# Refining a nanobody against a DUF2116 zinc-ribbon protein

The target is a DUF2116 family zinc-ribbon domain-containing protein from Bacteroidota, and the sequence used here may be just one domain of it. The site is a set of β-strands and their neighboring loops, where aromatic and aliphatic side chains lie among charged ones.

Target sequence: MEKKTCLNCGAPVQGRADKKFCDDQCRNNYNYKQYADNSNFMRRINHRLKKNRNILESLIPSGEDMTKTPKDRLMREGFDFVYFTHTYETKKGAVYHFCYDYGYLALEGDWYLIVKRKES

Starting nanobody: QVQLVESGGGLVQPGGSLRLSCVASGFTDDTILMNWFRQAPGKEREFVAGVLVPFGNTYYADSVKGRFTVSRDDAKNTVYLQMNSLKPEDTGVYYCKREALRARDNLWGQGTQVTVSS

The predicted pose of the binder on its target:
Amino acid sequence: MEKKTCLNCGAPVQGRADKKFCDDQCRNNYNYKQYADNSNFMRRINHRLKKNRNILESLIPSGEDMTKTPKDRLMREGFDFVYFTHTYETKKGAVYHFCYDYGYLALEGDWYLIVKRKES
Amino acid sequence: QVQLVESGGGLVQPGGSLRLSCVASGFTDDTILMNWFRQAPGKEREFVAGVLVPFGNTYYADSVKGRFTVSRDDAKNTVYLQMNSLKPEDTGVYYCKREALRARDNLWGQGTQVTVSS
């Protein structure tokens, strides 16, 4: 009969078939590790989002809230179009993508409108 | 049929105020920017002020900052240009320009005359 093992330390666990940890310390440590792994994953994604936001911010001239830029400029800065936080769709179907408070909208001819979301 | 109609121009003394309106109608696509330009006799059209329609960001030429204010009323599809502390240099024909996603769908209004003179 195969012995079940603790999900945290790998040691044999005796008792009921649904027992997963050898003690409360192992359960607590396992739960902490799961939380830490999730935080690292989110941190990596957030790093990409922050990089995109900073690229958008850097393209807007100082003292202004918007600009137009060719797609090639965004690509040269390392902008990653896969990563955005949310979208805004207008009534007629134009779709802005936002990296936090900065957004972009595709225009004709491989140009983009870059905007800083205005706080009321 | 698509239209941009400016109104509110006129003759005013230096230091006075005017409020221009630009009413947009008939568009089936998104308007991205609504801009005001002006043209003095013998000069090229120059940018004055504008607004990003979805989010309300406004921007101004240096020559009008602090004196002119752009606002909009989405329910009326109208953009306003409030012009205060007018100077003779502000004299010209003021045009409303609608910018869409495609440049071919941009449109100019017919213009409204603003004259600042004693």

Numbering runs sequentially along each chain and follows no antibody scheme. No affinity measurements lie behind this account; every structure and outcome is a prediction. Each step mutates the running best and is compared with it.

## CDR2 and CDR1 on the target's strands

In step 1, our model estimates that P54Y, N57S and Y59L, all in CDR2, diminish binding. Tyr54 trades proline's contact with target Tyr96 for Tyr88 and Thr90. Ser57 keeps asparagine's contacts, and Leu59 touches target Glu64 as well as Met66. Binder Phe55 loses target Val115, but with contacts both gained and lost, no cause stands out. The starting design stays.

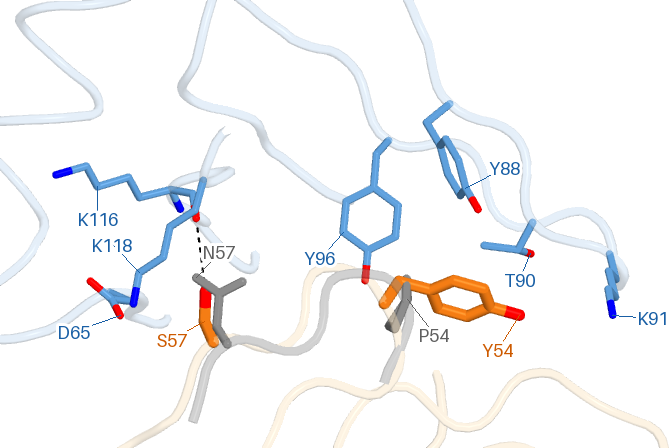
N57S and P54Y near target Asp65, Tyr88, Thr90, Tyr96 and Lys116, with old side chains gray, new ones orange and target residues blue. Each close-up shows one of several predicted models, with close polar atoms joined by dashes; the text goes by what most predictions agree on, which may be fewer bonds.

Step 2 assesses D30E with P54Y, and predicted binding is stronger than that of the running best. In CDR1, Glu30 keeps aspartate's hydrogen bond to target Thr90 but gives up its bonds to the Lys92–Ala94 backbone. Tyr54 now lies against target Tyr88, Thr90 and Tyr96 together. A ring plausibly covers this aromatic patch better than proline, although step 1 shows that it guarantees no gain. Both mutations are carried forward.

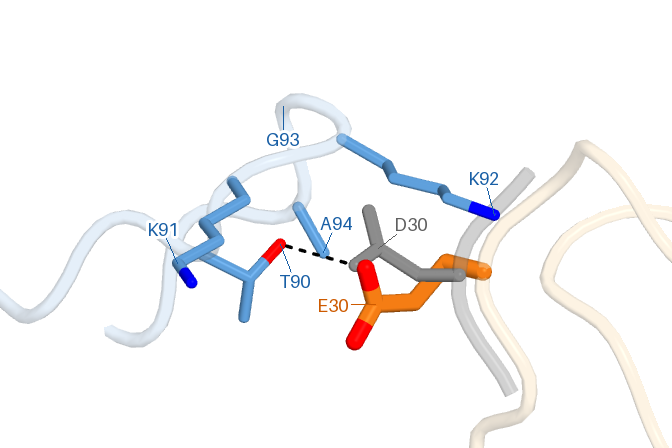
D30E beside target Thr90, Lys92 and Ala94.

The computed outcome of step 3, L52D with N57S and Y59L, is a gain. Leu52 touched only target Val115, while Asp52 also meets Tyr96 and hydrogen-bonds to it. Ser57 adds target Met66 and Val115, Leu59 adds Glu64, and binder Thr58 pairs its backbone with target Asp65 and Met66. CDR2 appears to settle more closely. Because N57S and Y59L also featured in the loss at step 1, their value may depend on their neighbors. All three are kept.

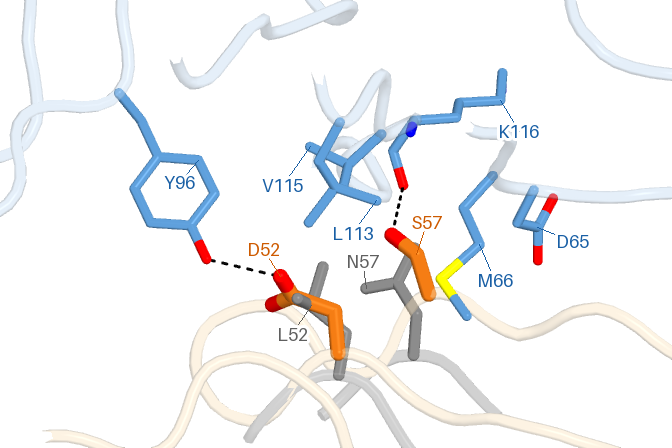
N57S and L52D among target Asp65, Met66, Tyr96, Val115 and Lys116.

In step 4, the model predicts that D29V, E30R and G50D sharply diminish binding. It finds no reliable binding position, so only the old contacts offer clues. Binder Asp29 had no steady partner, Glu30 bonded to target Thr90 and the Lys92 backbone, and Gly50 grazed Met66. Arginine beside a lysine may be repelled, and aspartate may not fit glycine's space. The running best stands.

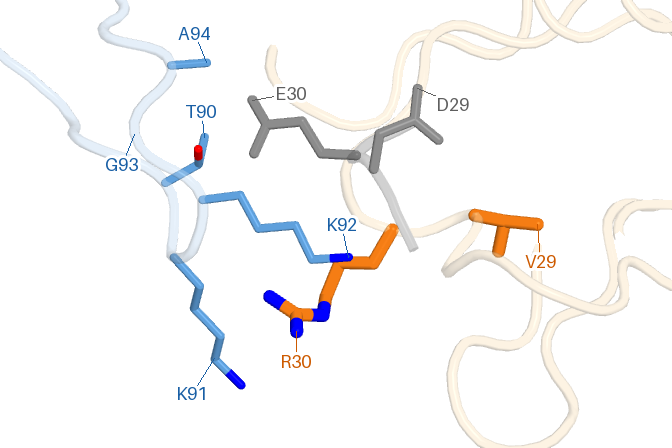
E30R and D29V, laid onto the earlier design's pose, near target Thr90, Lys91 and Lys92.

Step 5 tests V51P with S57L, and computed binding is far weaker, with no trustworthy placement. Binder Val51 only brushed target Met66, but proline removes a backbone NH and could distort the strand entering CDR2. Leucine may crowd the space Ser57 occupied among target Asp65, Met66 and Val115. Neither is kept.

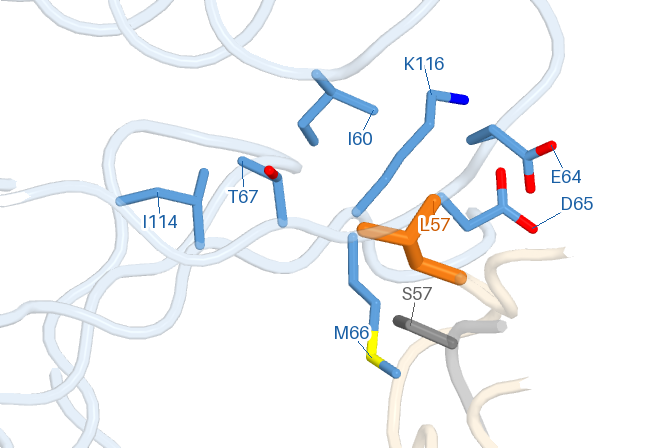
S57L, laid onto the earlier design's pose, near target Asp65, Met66 and Lys116.

## Contacts across the three binding loops

For L33T, D52I and A103Y in step 6, the predicted result is a large loss, and the complex is too uncertain to read. Threonine shortens the side chain with which binder Leu33 met target Met66 and Leu113. Isoleucine cannot make Asp52's bond to target Tyr96, and tyrosine adds bulk in CDR3 where Ala103's backbone bonded to target Glu108. Any of these could matter, and all are dropped.

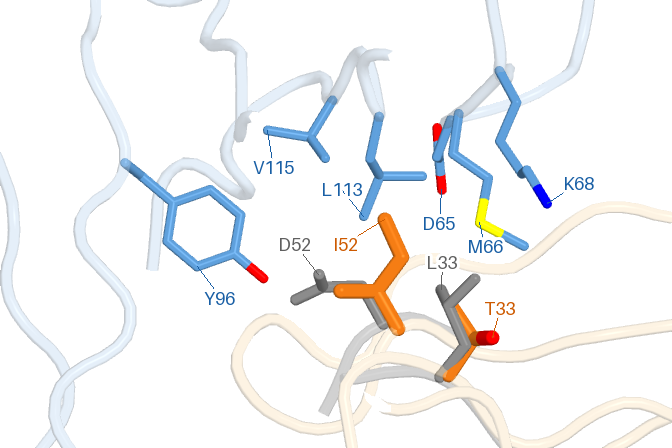
D52I and L33T near target Met66, Tyr96, Leu113 and Val115.

In step 7, our model estimates that E30D and L59Y leave binding about the same. Asp30 keeps the bond to target Thr90 and shifts its backbone partner from Lys92 to Ala94. Tyr59 retains target Glu64 and Met66 and reaches Pro61. Together these original residues seem tolerable here, but the running best is retained.

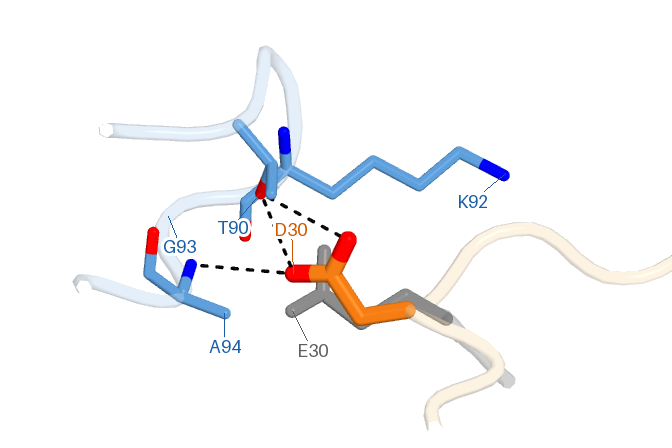
E30D beside target Thr90, Lys92 and Ala94.

The variant in step 8 carries G50L, D52R and F55L, and its predicted binding is much weaker. No dependable complex emerges. The mutations add bulk near target Met66, reverse the charge facing Tyr96, and remove the Phe55 ring from among target Tyr88, Tyr96, Phe98 and Arg117. Their effects cannot be separated, and the variant is discarded.

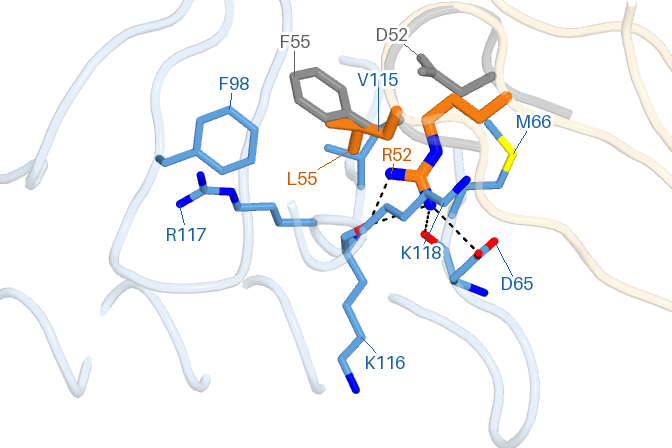
D52R and F55L near target Met66, Phe98, Val115 and Arg117.

Step 9, F55K with A103T, is computed to be a heavy loss, again without a credible binding position. Lysine would bring a positive charge into Phe55's aromatic surroundings, next to target Arg117. That seems the likelier problem, since binder Ala103 bonded to target Glu108 through backbone that threonine also has. Both are set aside.

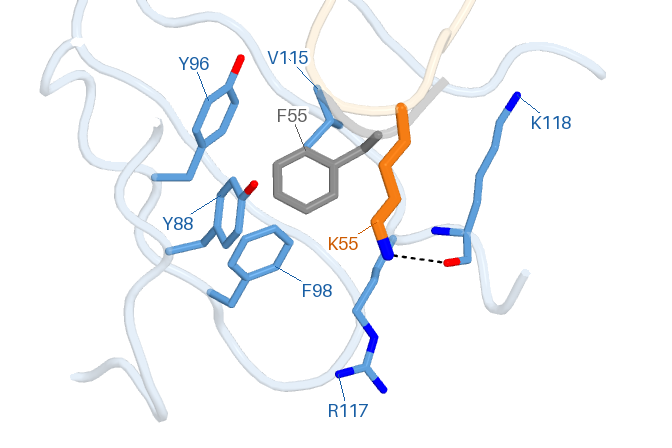
F55K among target Tyr88, Tyr96, Phe98 and Arg117.

In step 10, the model predicts that L33G and L59Y greatly reduce binding, and it cannot place the nanobody with confidence. Tyr59, which replaces a leucine against target Glu64 and Met66, was tolerated alongside Asp30 in step 7. Suspicion therefore falls on glycine, which removes Leu33's hydrophobic contact with target Met66 and Leu113. Neither mutation is adopted.

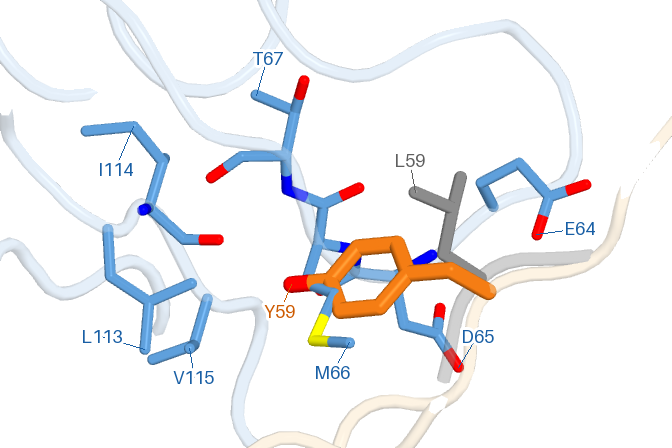
L59Y, laid onto the earlier design's pose, near target Glu64, Met66 and Leu113.

Step 11 assesses Y54F, L59A and A103R, and modelled binding is stronger than that of the running best. Phe54 keeps tyrosine's contacts with target Tyr88, Thr90 and Tyr96, so the hydroxyl looks dispensable. Ala59 holds target Met66 but lets go of Glu64. Arg103 adds a salt bridge to the existing backbone bond with target Glu108, while binder Leu101 loses its own bond there. The charge pair is a plausible source of the gain, though it is not isolated. All three are carried forward.

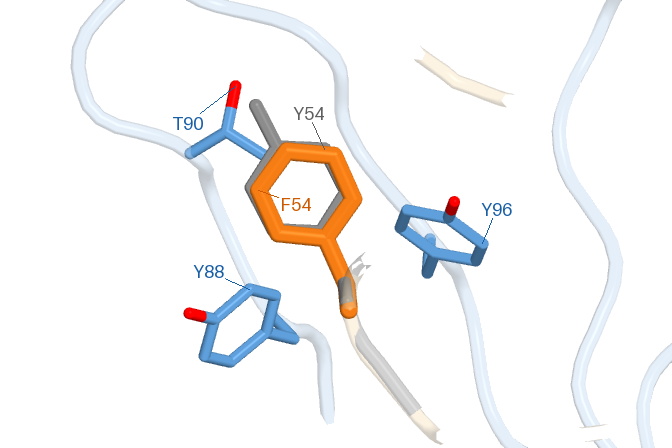
Y54F against target Tyr88, Thr90 and Tyr96.

With F55I, S57D and L101G in step 12, the predicted outcome is a steep loss and an unresolved binding position. Isoleucine lacks Phe55's flat ring, aspartate puts a negative charge where Ser57 touched target Asp65, and glycine erases Leu101's contact with target Leu105. Each could contribute, and none is kept.

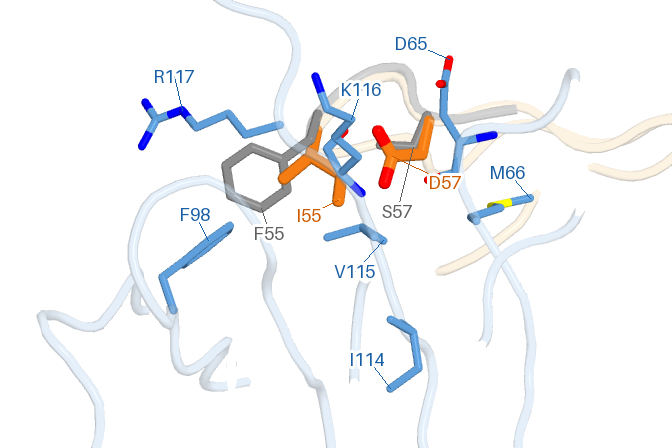
F55I and S57D, laid onto the earlier design's pose, near target Asp65, Phe98, Val115 and Arg117.

## The target's Thr90 and Asp65 edges

In step 13, our model estimates that E30D and S57N diminish binding. The shorter Asp30 still touches target Lys92 but loses Glu30's bonds to Thr90 and the Lys91–Lys92 backbone. Asn57 keeps serine's contacts, yet binder Asp52 comes away from target Tyr96 and Val115, perhaps because the larger residue shifts CDR2. The running best is unchanged.

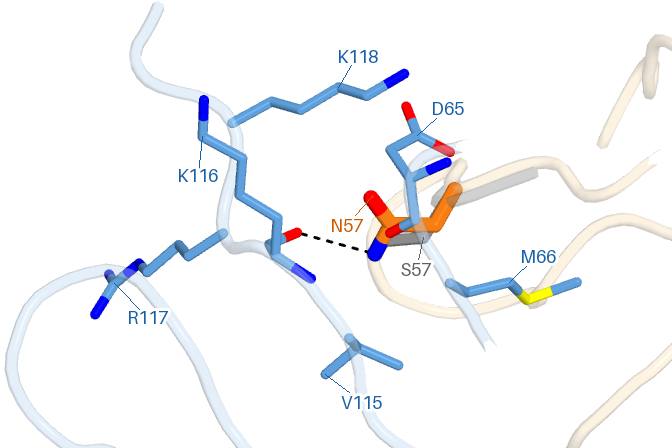
S57N near target Asp65, Met66, Val115 and Lys116.

Step 14 pairs E30D with I32V, and computed binding is weaker. Asp30 again retains only target Lys92. Val32, a carbon shorter than isoleucine, merely skims target Leu105, on which Ile32 rested. Both side chains seem to fall short, although aspartate did reach Thr90 in step 7. The pair is dropped.

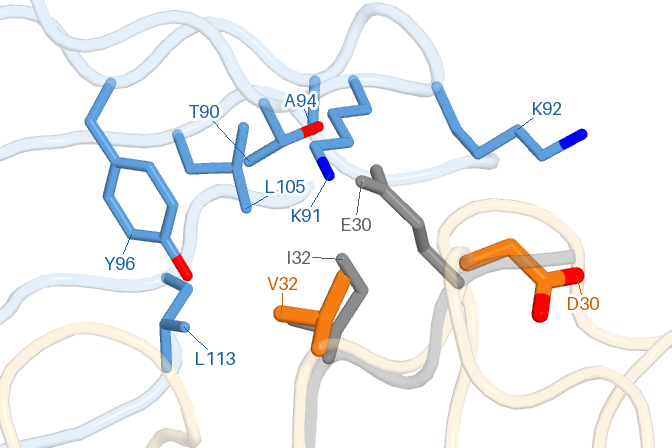
E30D and I32V near target Thr90, Lys92, Tyr96 and Leu105.

For E30D, S57N and A59Y in step 15, the prediction is a large loss. Asp30 keeps the bond to target Thr90 but not those to the backbone, Asn57 loses Val115, and Tyr59 touches only Met66, as alanine did. Binder Asp52 again parts from target Tyr96, and Thr58 loses its backbone bond to Asp65. Restoring the original residues may unseat the remodelled CDR2, and they are not retained.

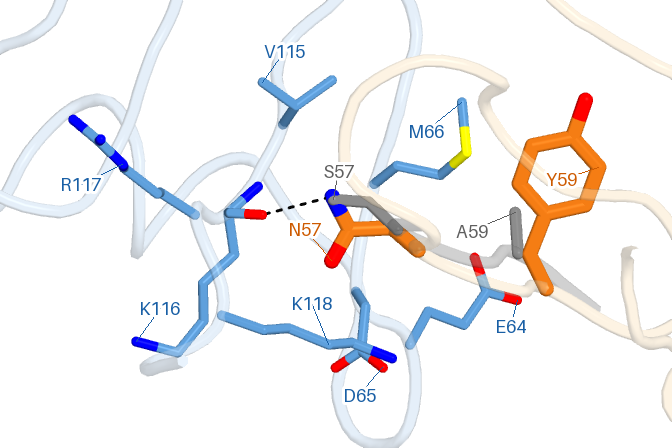
S57N and A59Y near target Glu64, Asp65, Met66 and Lys116.

## CDR2 and the target's aromatic patch

In step 16, the model predicts that F54H and T58A make little difference to binding. His54 keeps target Thr90 and Tyr96 but loses Tyr88, suggesting that a smaller ring can serve. Ala58 preserves threonine's bonds to target Asp65 and Met66, which need only backbone. Binder Glu30 loses its bonds to the target backbone at no evident cost. The running best stays.

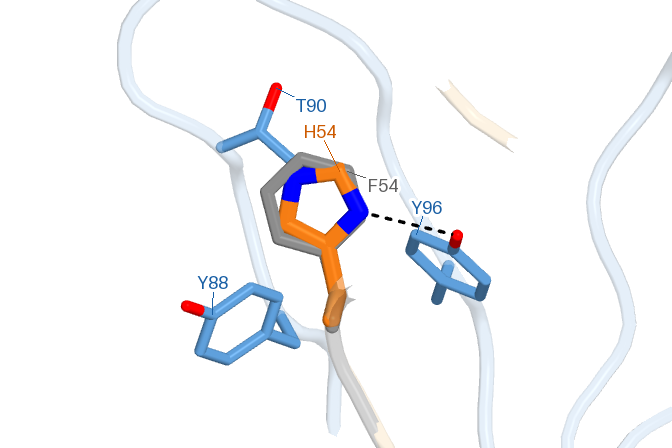
F54H beside target Tyr88, Thr90 and Tyr96.

The step 17 variant combines F55V, G56N and R103G, and its predicted binding is far weaker. Val55 reaches only target Val115, abandoning Tyr88, Tyr96, Phe98 and Arg117. Asn56 loses glycine's backbone bond to target Lys118, and Gly103 keeps the backbone bond to Glu108 but forfeits the salt bridge. These losses probably add up, and the variant is discarded.

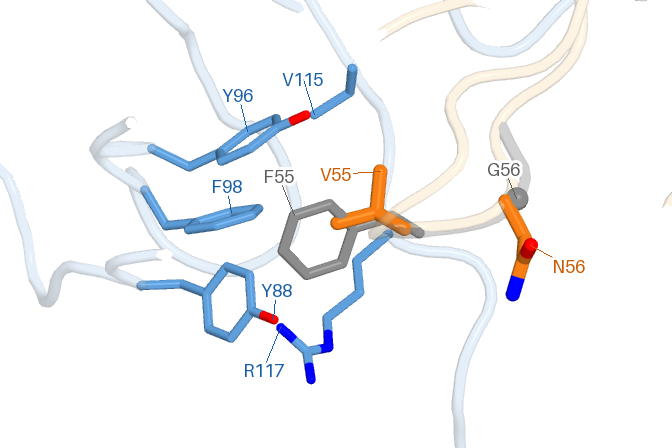
F55V and G56N near target Tyr88, Tyr96, Phe98, Val115 and Arg117.

Step 18, with E30D, F54V and A59Y, comes out as a large computed loss. Asp30 bonds to target Thr90 but no longer to the backbone, Val54 touches the same residues as phenylalanine, and Tyr59 adds target Glu64. Binder Thr58 loses its backbone bond to target Met66, and Asp52 and Ser57 sit less snugly. These changes do not fully explain so large a drop. None of the mutations is kept.

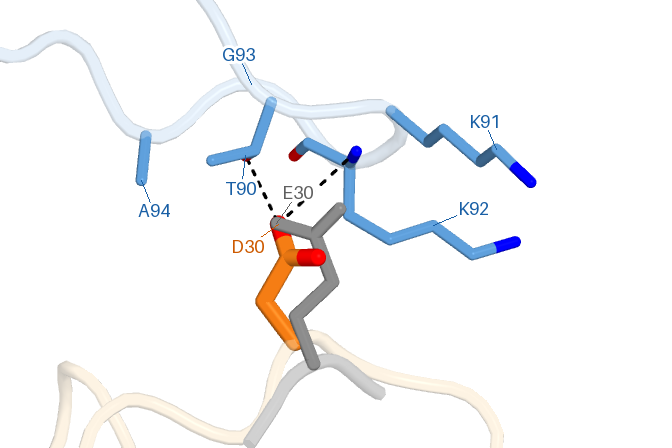
E30D beside target Thr90, Lys91 and Lys92.

In step 19, our model estimates that D52N, F55M and G56F diminish binding. Asn52 keeps the hydrogen bond to target Tyr96 but no longer nestles against it or Val115. Met55 holds target Tyr88, Phe98 and Arg117 while losing Tyr96, and Phe56 loses the backbone bond to Lys118. Flexible methionine seems only a partial substitute for the ring. The running best stands.

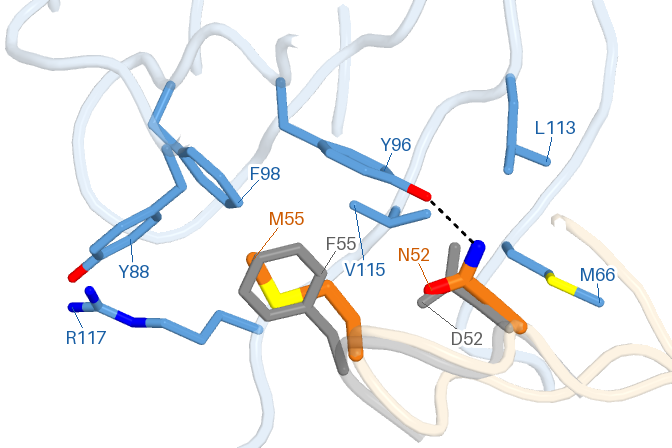
F55M and D52N among target Tyr88, Tyr96, Phe98, Val115 and Arg117.

## The complete interface

The best design is the one from step 11, which differs from the start by D30E, L52D, P54F, N57S, Y59A and A103R. It is predicted to bind far better, and its interface is modelled with confidence.

Final nanobody: QVQLVESGGGLVQPGGSLRLSCVASGFTDETILMNWFRQAPGKEREFVAGVDVFFGSTAYADSVKGRFTVSRDDAKNTVYLQMNSLKPEDTGVYYCKREALRRRDNLWGQGTQVTVSS

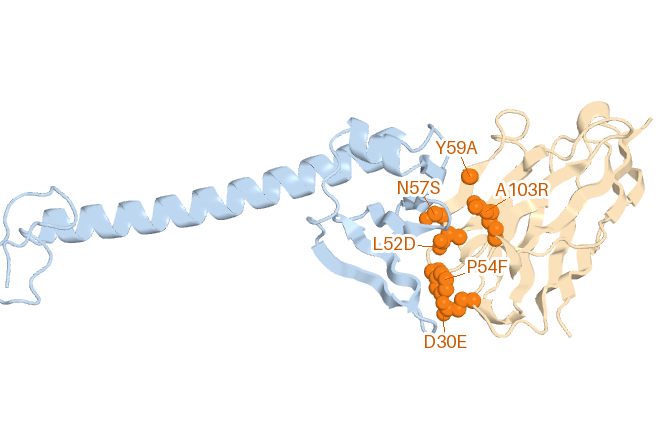
The whole final complex, with the target pale blue, the binder pale orange and side chains that differ from the start as orange spheres.

Most mutations were tested in groups, so individual preferences are inferences. The predictions favor a CDR2 that covers the target's aromatic patch, with Phe55 against target Tyr88, Tyr96, Phe98 and Arg117, and a ring at binder position 54. Beside these, they favor Asp52 bonded to target Tyr96, glycine at 56, and small residues at 57 and 59, where the Thr58 backbone pairs with target Asp65 and Met66.

Around that core, the predictions favor full-sized hydrophobic side chains, with binder Ile32 and Leu101 on target Leu105, and binder Leu33 on target Met66 and Leu113. At the rim, binder Glu30 suits target Thr90, although aspartate can sometimes serve. Binder Arg103, Glu99 and framework Lys65 offer opposite charges to target Glu108, Lys68 and Glu64, respectively.

The changes to avoid are those that recur in predicted losses: replacing binder Phe55, shrinking Leu33, enlarging Gly50, Gly56 or Ser57, and placing a charge beside a like charge on the target.